The target was an aldehyde-activating protein from Xanthomonadaceae, or possibly one domain of it. The site addressed by the antibody Fv was a stretch of loops and helices in its C-terminal half. All structures and outcomes here were computed, and none was measured.

Target sequence: MRQEATPLPLSIPACQPGHRPQLVTTHGAPHRYRIGGPAPATFHIECCRCGKATTPSTSRALTEGRWTEPTGQHRIPLSHLSRAREQLFAHLATAAHAA

Starting Fv: VH: QVQLQESGAELVRPGASVKLSCKASGYTFDDDYINWVKQRPGQGLEWIGNIDLDTGKINYNQKFKDKATLTVDKSSNTAYIQLSSPTSEDSAVYYCTRYENFFEYWGQGTTLTVSA VL: DIQLTQSPALMSASPGEKVTMTCSASSSVEMYYWYQQKPRSSPKPWIYLIARVASGVPARFSGSGSGTSYSLTISSMEAEDAATYYCQQAQSTPYTFGGGTKLELK

Backbone model:
Amino acid sequence: MRQEATPLPLSIPACQPGHRPQLVTTHGAPHRYRIGGPAPATFHIECCRCGKATTPSTSRALTEGRWTEPTGQHRIPLSHLSRAREQLFAHLATAAHAA
Amino acid sequence: QVQLQESGAELVRPGASVKLSCKASGYTFDDDYINWVKQRPGQGLEWIGNIDLDTGKINYNQKFKDKATLTVDKSSNTAYIQLSSPTSEDSAVYYCTRYENFFEYWGQGTTLTVSA
Amino acid sequence: DIQLTQSPALMSASPGEKVTMTCSASSSVEMYYWYQQKPRSSPKPWIYLIARVASGVPARFSGSGSGTSYSLTISSMEAEDAATYYCQQAQSTPYTFGGGTKLELK
């Protein structure tokens, strides 16, 4: 998997003053998952100072919505990203077979 | 897998405070929120608020801020909703829910009846 | 508050008919959910995050939409599909639900 990190668009507020959350675009799938074609790009937002991220998603709009959700319910600890990505790709593999 | 077990049905008199519970079981993380949802017969579903099981951080729907009090017991992984000064308008089924990644889990619901 | 308006409030369909119901939001959201509820039962998560069907949901169900307009579609009505369906947004507080679409078997 290959990842690129960019600063958030200015329209998305930082989690706290002085923190630098990043939009991460990920290319490729976890090695153990094949979904019948090239893996879609996935997105998440993370901040190493807060220790929080959004769950990886194929939708950038959904990723931004999860980050800005006011209660914080849709943000996860950074340590959960690997498991969340595995769950996403397990779901994508299942949907590809259902067709 | 996460399961949510709610307390049993309650019958109370108007004004008698009542506390309902929602026990989460299965593997949980520090970021686990429990949401509370109200459904009256013939009415739709209303979100009351949520609470972080780990930190106790609370977010209320402003409509319910003076009616409901959300609390947690972190050691038992249980969330509570307390309803102050219940009236017949508070008679409803109360659900607890939680999100884990892409999945949403619902308790079975607790029926509260406030007798006139 | 983001208001969700479901249409129609009540509909019926014969077995085999295609069923489509809609959920309109007063402003744009991406975090939509659909629930199926039968009498004396809790709402069941049915479609997650616009188009992802929940475990155990028949393949005849699908979701679609973007922005302020979302739909739930049943490609071929079956008797067990008679229920009330609710949409919900979980992006902006307070989280809100639509008023429901009651689907009856004709």

Numbering runs sequentially along each chain. Each design was made from, and compared with, the best so far, called the baseline.

## Design 1

Heavy-chain N50Y + light-chain T93F replaced an asparagine hydrogen-bonded to target Thr71 and a threonine resting on target Pro70. The pair was predicted to destabilize the complex severely, and no reliable binding mode emerged. Aromatic rings may have crowded this loop, although neither substitution was isolated.

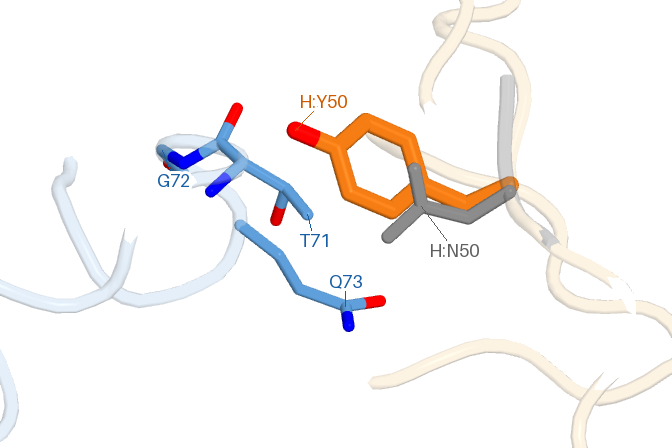
Heavy-chain N50Y on the baseline pose beside target Thr71, Gly72 and Gln73, with the old side chain gray, the new orange and target residues blue. Dashes in these pictures mark polar contacts in a single prediction; only those that persist from model to model count as bonds in the text.

## Design 2

This design combined heavy-chain F102Y with light-chain M31Y + Y32L + A90S. Phe102 had touched target Thr55, Arg66 and Leu88, and Met31 target Leu62, Arg66 and His74. The Ala90 backbone bonded to target His74, while Tyr32 lacked a stable contact. A large destabilization was predicted. The Fv could not be placed with confidence, leaving the cause unresolved.

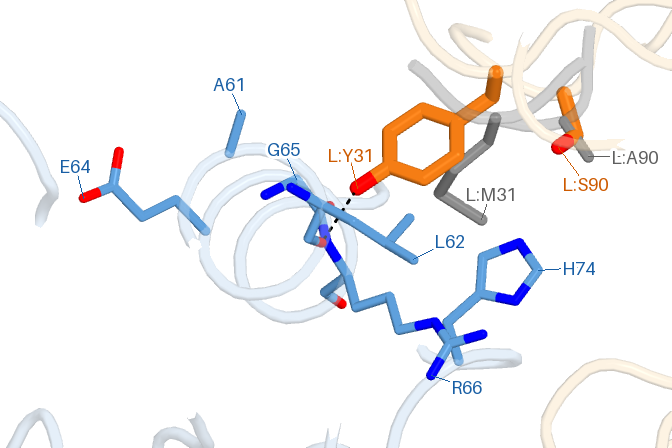
Light-chain M31Y + A90S near target Leu62, Arg66 and His74.

## Design 3

Heavy-chain N101Y altered a CDR-H3 residue that lay against target Thr55 and Ala84 and hydrogen-bonded to Gln87 and the Ala84 backbone. It was predicted to stabilize the complex and became the baseline. The tyrosine additionally reached target Ile76, His80 and Arg83, bonding to His80 and, through its backbone, to Arg66. Its broad ring probably covered helical surface that asparagine had left exposed.

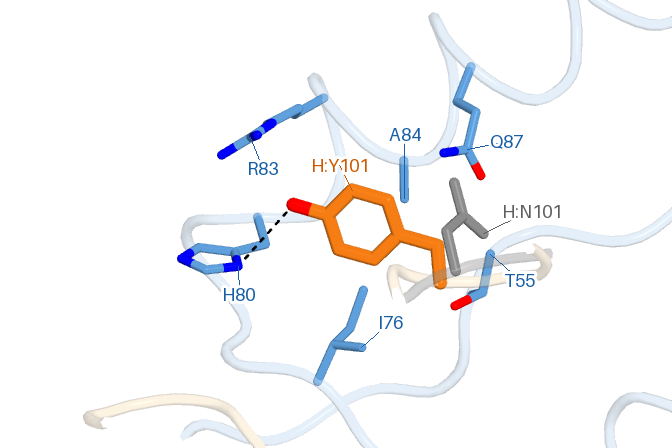
Heavy-chain N101Y among target Ile76, His80, Arg83, Ala84 and Gln87.

## Design 4

In heavy-chain Y99F + light-chain A90V, the original tyrosine lay against target Gln73 and His74, and the alanine backbone bonded to His74. Predicted stability was essentially unchanged, so the baseline stood. Phenylalanine kept the same partners, while valine kept the bond and added packing on His74. The tyrosine hydroxyl therefore seemed dispensable here.

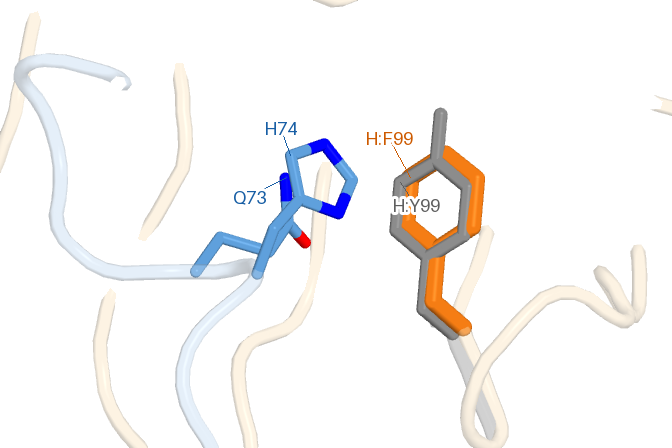
Heavy-chain Y99F beside target Gln73 and His74.

## Design 5

Light-chain T93G removed the side chain that met target Pro70. This alone was predicted to destabilize the complex greatly, with no dependable pose. Glycine offers no side-chain packing and may also have loosened CDR-L3. Together with Design 1, this suggested that the position suited a modest, branched side chain.

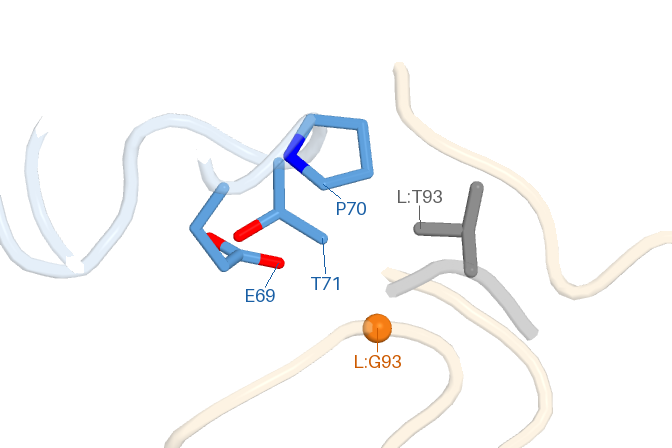
Light-chain T93G near target Glu69, Pro70 and Thr71.

## Design 6

Heavy-chain Y101R exchanged the ring spanning target Thr55, Ile76 and the His80–Gln87 helix for a flexible cation. The prediction was a destabilized complex, and tyrosine stayed. Arginine touched target Ala84 and bonded to Gln87, but brought its charge close to Arg83. Lost packing and electrostatic repulsion probably both contributed.

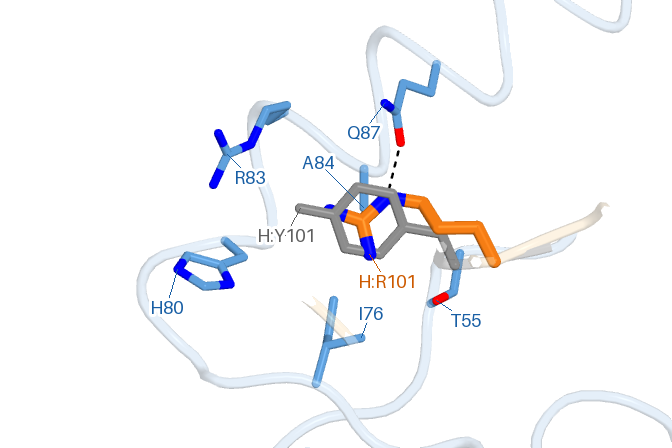
Heavy-chain Y101R with target His80, Arg83, Ala84 and Gln87.

## Design 7

Heavy-chain E100F + light-chain R52T replaced a glutamate that grazed target Gln87 and an arginine lying against target His91. Together they were predicted to stabilize the complex, and both were carried forward. Phe100 bonded to Gln87 through its backbone, whereas Thr52 only brushed target Thr58 and His91. Heavy-chain Phe102 took over from Tyr101 the backbone bond to target Arg66. CDR-H3 may have settled more favorably, but neither substitution could be credited separately.

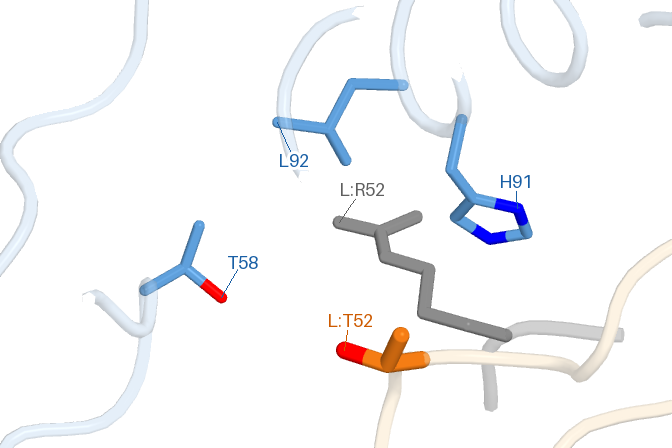
Light-chain R52T near target Thr58, His91 and Leu92.

## Design 8

Light-chain S55Q lengthened a residue in marginal contact with target His91. It was predicted to leave stability about the same and was not adopted. Glutamine remained just as peripheral, which probably explained the indifference.

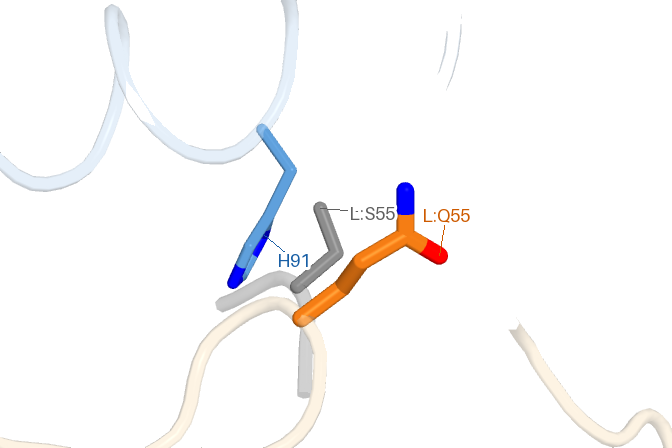
Light-chain S55Q beside target His91.

## Design 9

Heavy-chain F29Y + Y101K changed two rings. Phe29 had covered target Ile76, Pro77 and His80, while Tyr101 reached from Ile76 to Gln87 and bonded to His80. Strong destabilization of the complex was predicted. Tyr29 retained only His80, and Lys101 lost Ile76 and His80, lying instead against Arg83, Ala84 and Gln87. As in Design 6, a cation appeared a poor substitute for the ring, though F29Y may have contributed.

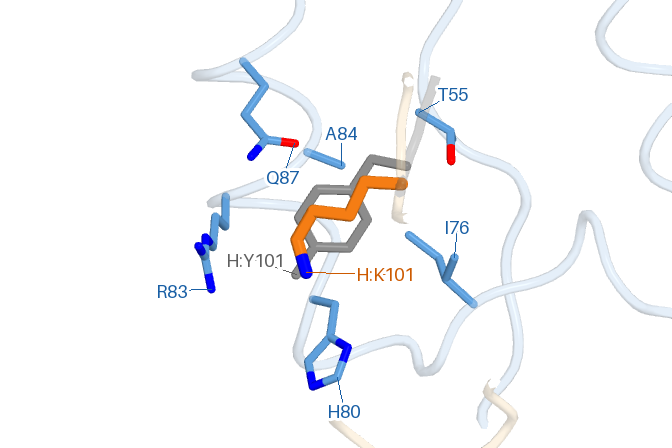
Heavy-chain Y101K among target Ile76, His80, Arg83 and Gln87.

## Design 10

Heavy-chain N50V + F102M removed the asparagine bonded to target Thr71 and a ring touching target Thr55, Ser57 and Leu62. Phe102 had also made backbone bonds to target Arg66 and Gln87. Little change in stability was predicted, and the baseline remained. Valine still touched Thr71, although its position and heavy-chain Tyr33 and Lys57 no longer bonded there. Methionine kept the Gln87 bond and shifted toward target Leu88 and His91, perhaps offsetting the losses.

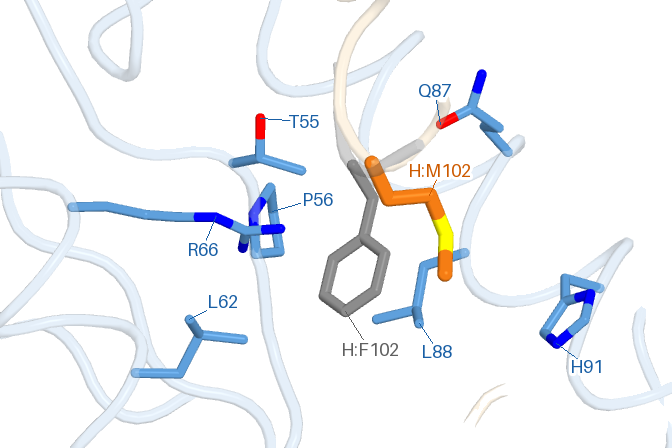
Heavy-chain F102M near target Leu62, Arg66, Gln87, Leu88 and His91.

## Design 11

Heavy-chain F29S was joined with light-chain E30T + M31L + S55Q. Phe29 had packed against target Ile76, Pro77 and His80, and Glu30 sat near the like-charged target Glu64. Met31 touched target Leu62, Gly65, Arg66 and Glu69, while Ser55 skimmed His91. The combination was predicted to stabilize the complex and became the baseline.

Ser29 made no lasting contact, Leu31 kept its partners except Leu62, and light-chain Tyr33 gained a hydrogen bond to target His74. Neutral Thr30 plausibly relieved repulsion, but only S55Q had been examined alone, with no clear effect.

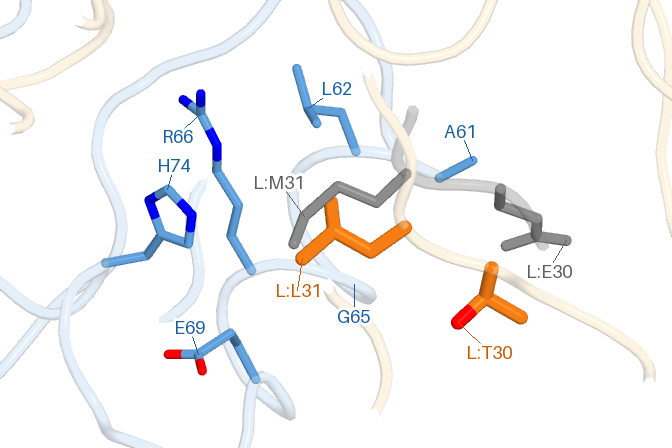
Light-chain E30T + M31L beside target Ala61, Gly65, Arg66 and Glu69.

## Design 12

Heavy-chain Y33T + Y101Q replaced two tyrosines. Tyr33 had bonded to the target Thr71 backbone and covered Gly72 and Gln73, while Tyr101 lay along the His80–Gln87 helix. The pair was predicted to be strongly destabilizing. Thr33 touched only Gln73, and Gln101 only Ala84. Both were probably too small to reproduce the ring contacts, though their shares were unknown.

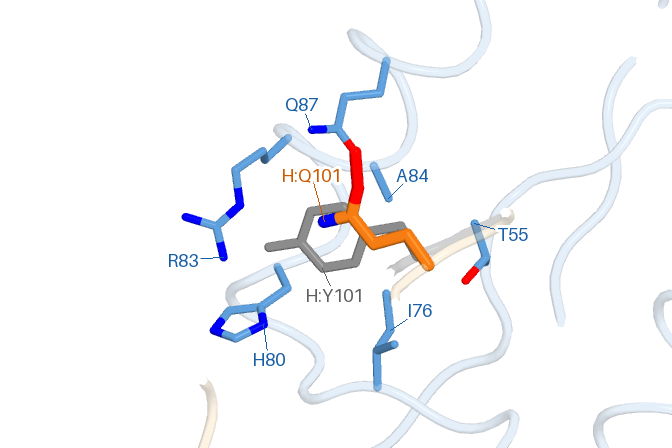
Heavy-chain Y101Q with target His80, Arg83, Ala84 and Gln87.

## Design 13

This design carried heavy-chain D30R + Y101N + Y105F and light-chain Y95S. Asp30 had touched target Pro77, Tyr101 the His80–Gln87 helix, and Tyr105 just the edge of Gln87. Tyr95 hydrogen-bonded to target Glu69, Thr71 and Gln73. The predicted destabilization was large. Arg30 moved to target His80, Asn101 reached only Thr55 and Ala84, and Phe105 and Ser95 had no persistent partners. Reversing Design 3 and losing the Tyr95 network were the likeliest causes.

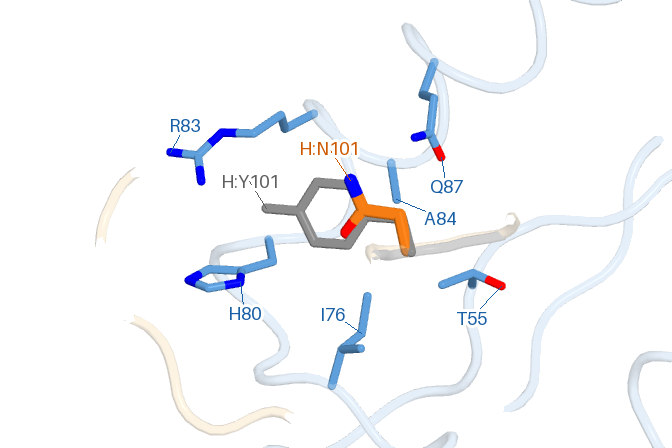
Heavy-chain Y101N near target Thr55, His80 and Ala84.

## Design 14

Heavy-chain Y33L replaced the tyrosine that bonded to the target Thr71 backbone and lay over Gly72 and Gln73. It was predicted to destabilize the complex and was not kept. Leucine touched Thr71 and Gln73 but lost the bond and Gly72. Bonds from heavy-chain Lys57 to Thr71 and light-chain Tyr33 to target His74 also vanished. Since Design 10 tolerated lost Thr71 bonds, the flat ring probably mattered as well as its hydroxyl.

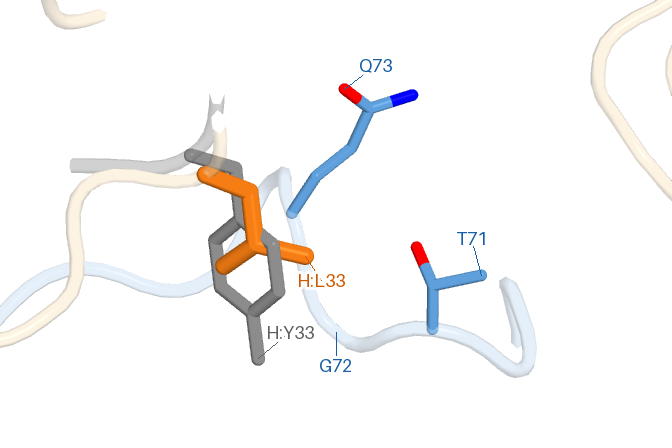
Heavy-chain Y33L beside target Thr71, Gly72 and Gln73.

## Design 15

Heavy-chain N35R + light-chain Y33R replaced an asparagine bonded to target Gln73 and a tyrosine bonded to target Arg66 and His74. Destabilization was predicted, leaving the baseline in place. Arg35 merely packed against Gln73, and Arg33 kept only the His74 bond. Heavy-chain Lys57 and light-chain Tyr95 also lost their bonds to target Thr71. Long cations probably disturbed this polar network, particularly near Arg66.

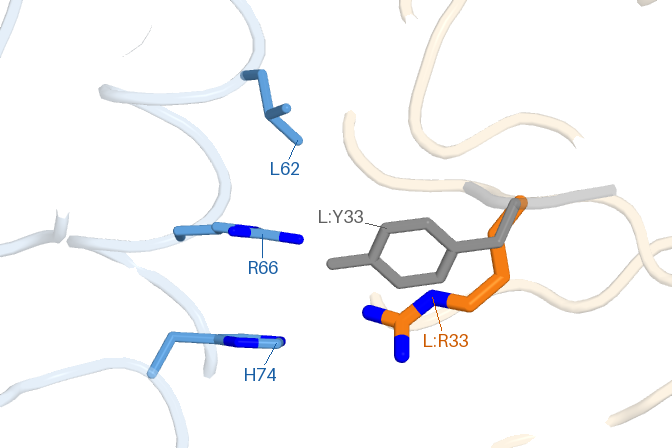
Light-chain Y33R near target Leu62, Arg66 and His74.

## What the predictions favored

Design 11 was the best overall, with a confidently modelled interface and far greater predicted stability than the start. It carried heavy-chain F29S + E100F + N101Y and light-chain E30T + M31L + R52T + S55Q.

Final Fv: VH: QVQLQESGAELVRPGASVKLSCKASGYTSDDDYINWVKQRPGQGLEWIGNIDLDTGKINYNQKFKDKATLTVDKSSNTAYIQLSSPTSEDSAVYYCTRYFYFFEYWGQGTTLTVSA VL: DIQLTQSPALMSASPGEKVTMTCSASSSVTLYYWYQQKPRSSPKPWIYLIATVAQGVPARFSGSGSGTSYSLTISSMEAEDAATYYCQQAQSTPYTFGGGTKLELK

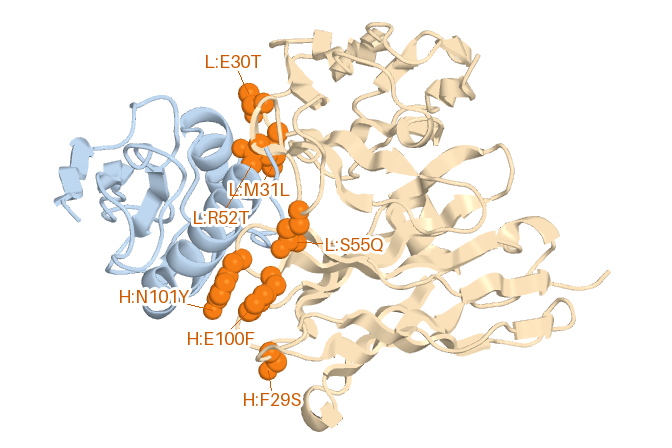
The final complex, with the target pale blue, the Fv pale orange and side chains differing from the start as orange spheres.

The predictions favored tyrosine at heavy-chain position 101, covering target Ile76 and the His80–Gln87 helix. Neighboring Phe100 and Phe102 supplied backbone hydrogen bonds, and position 102 also accommodated methionine alongside N50V. Against the target Glu69–His74 loop, they favored heavy-chain Tyr33 and a ring at position 99, with light-chain Thr93 retained. Heavy-chain Asn35 and light-chain Tyr33 and Tyr95 completed the hydrogen-bond network, although these were changed only in combinations. Neutral Thr30 and aliphatic Leu31 of the light chain appeared to suit the target Ala61–Arg66 helix.

The clearest choices to avoid were a cation or short amide at heavy-chain position 101, loss of the heavy-chain Tyr33 ring, and glycine at light-chain position 93. More tentatively, the predictions disfavored new positive charge near target Arg66, negative charge near Glu64, and added bulk against Pro70 and Thr71.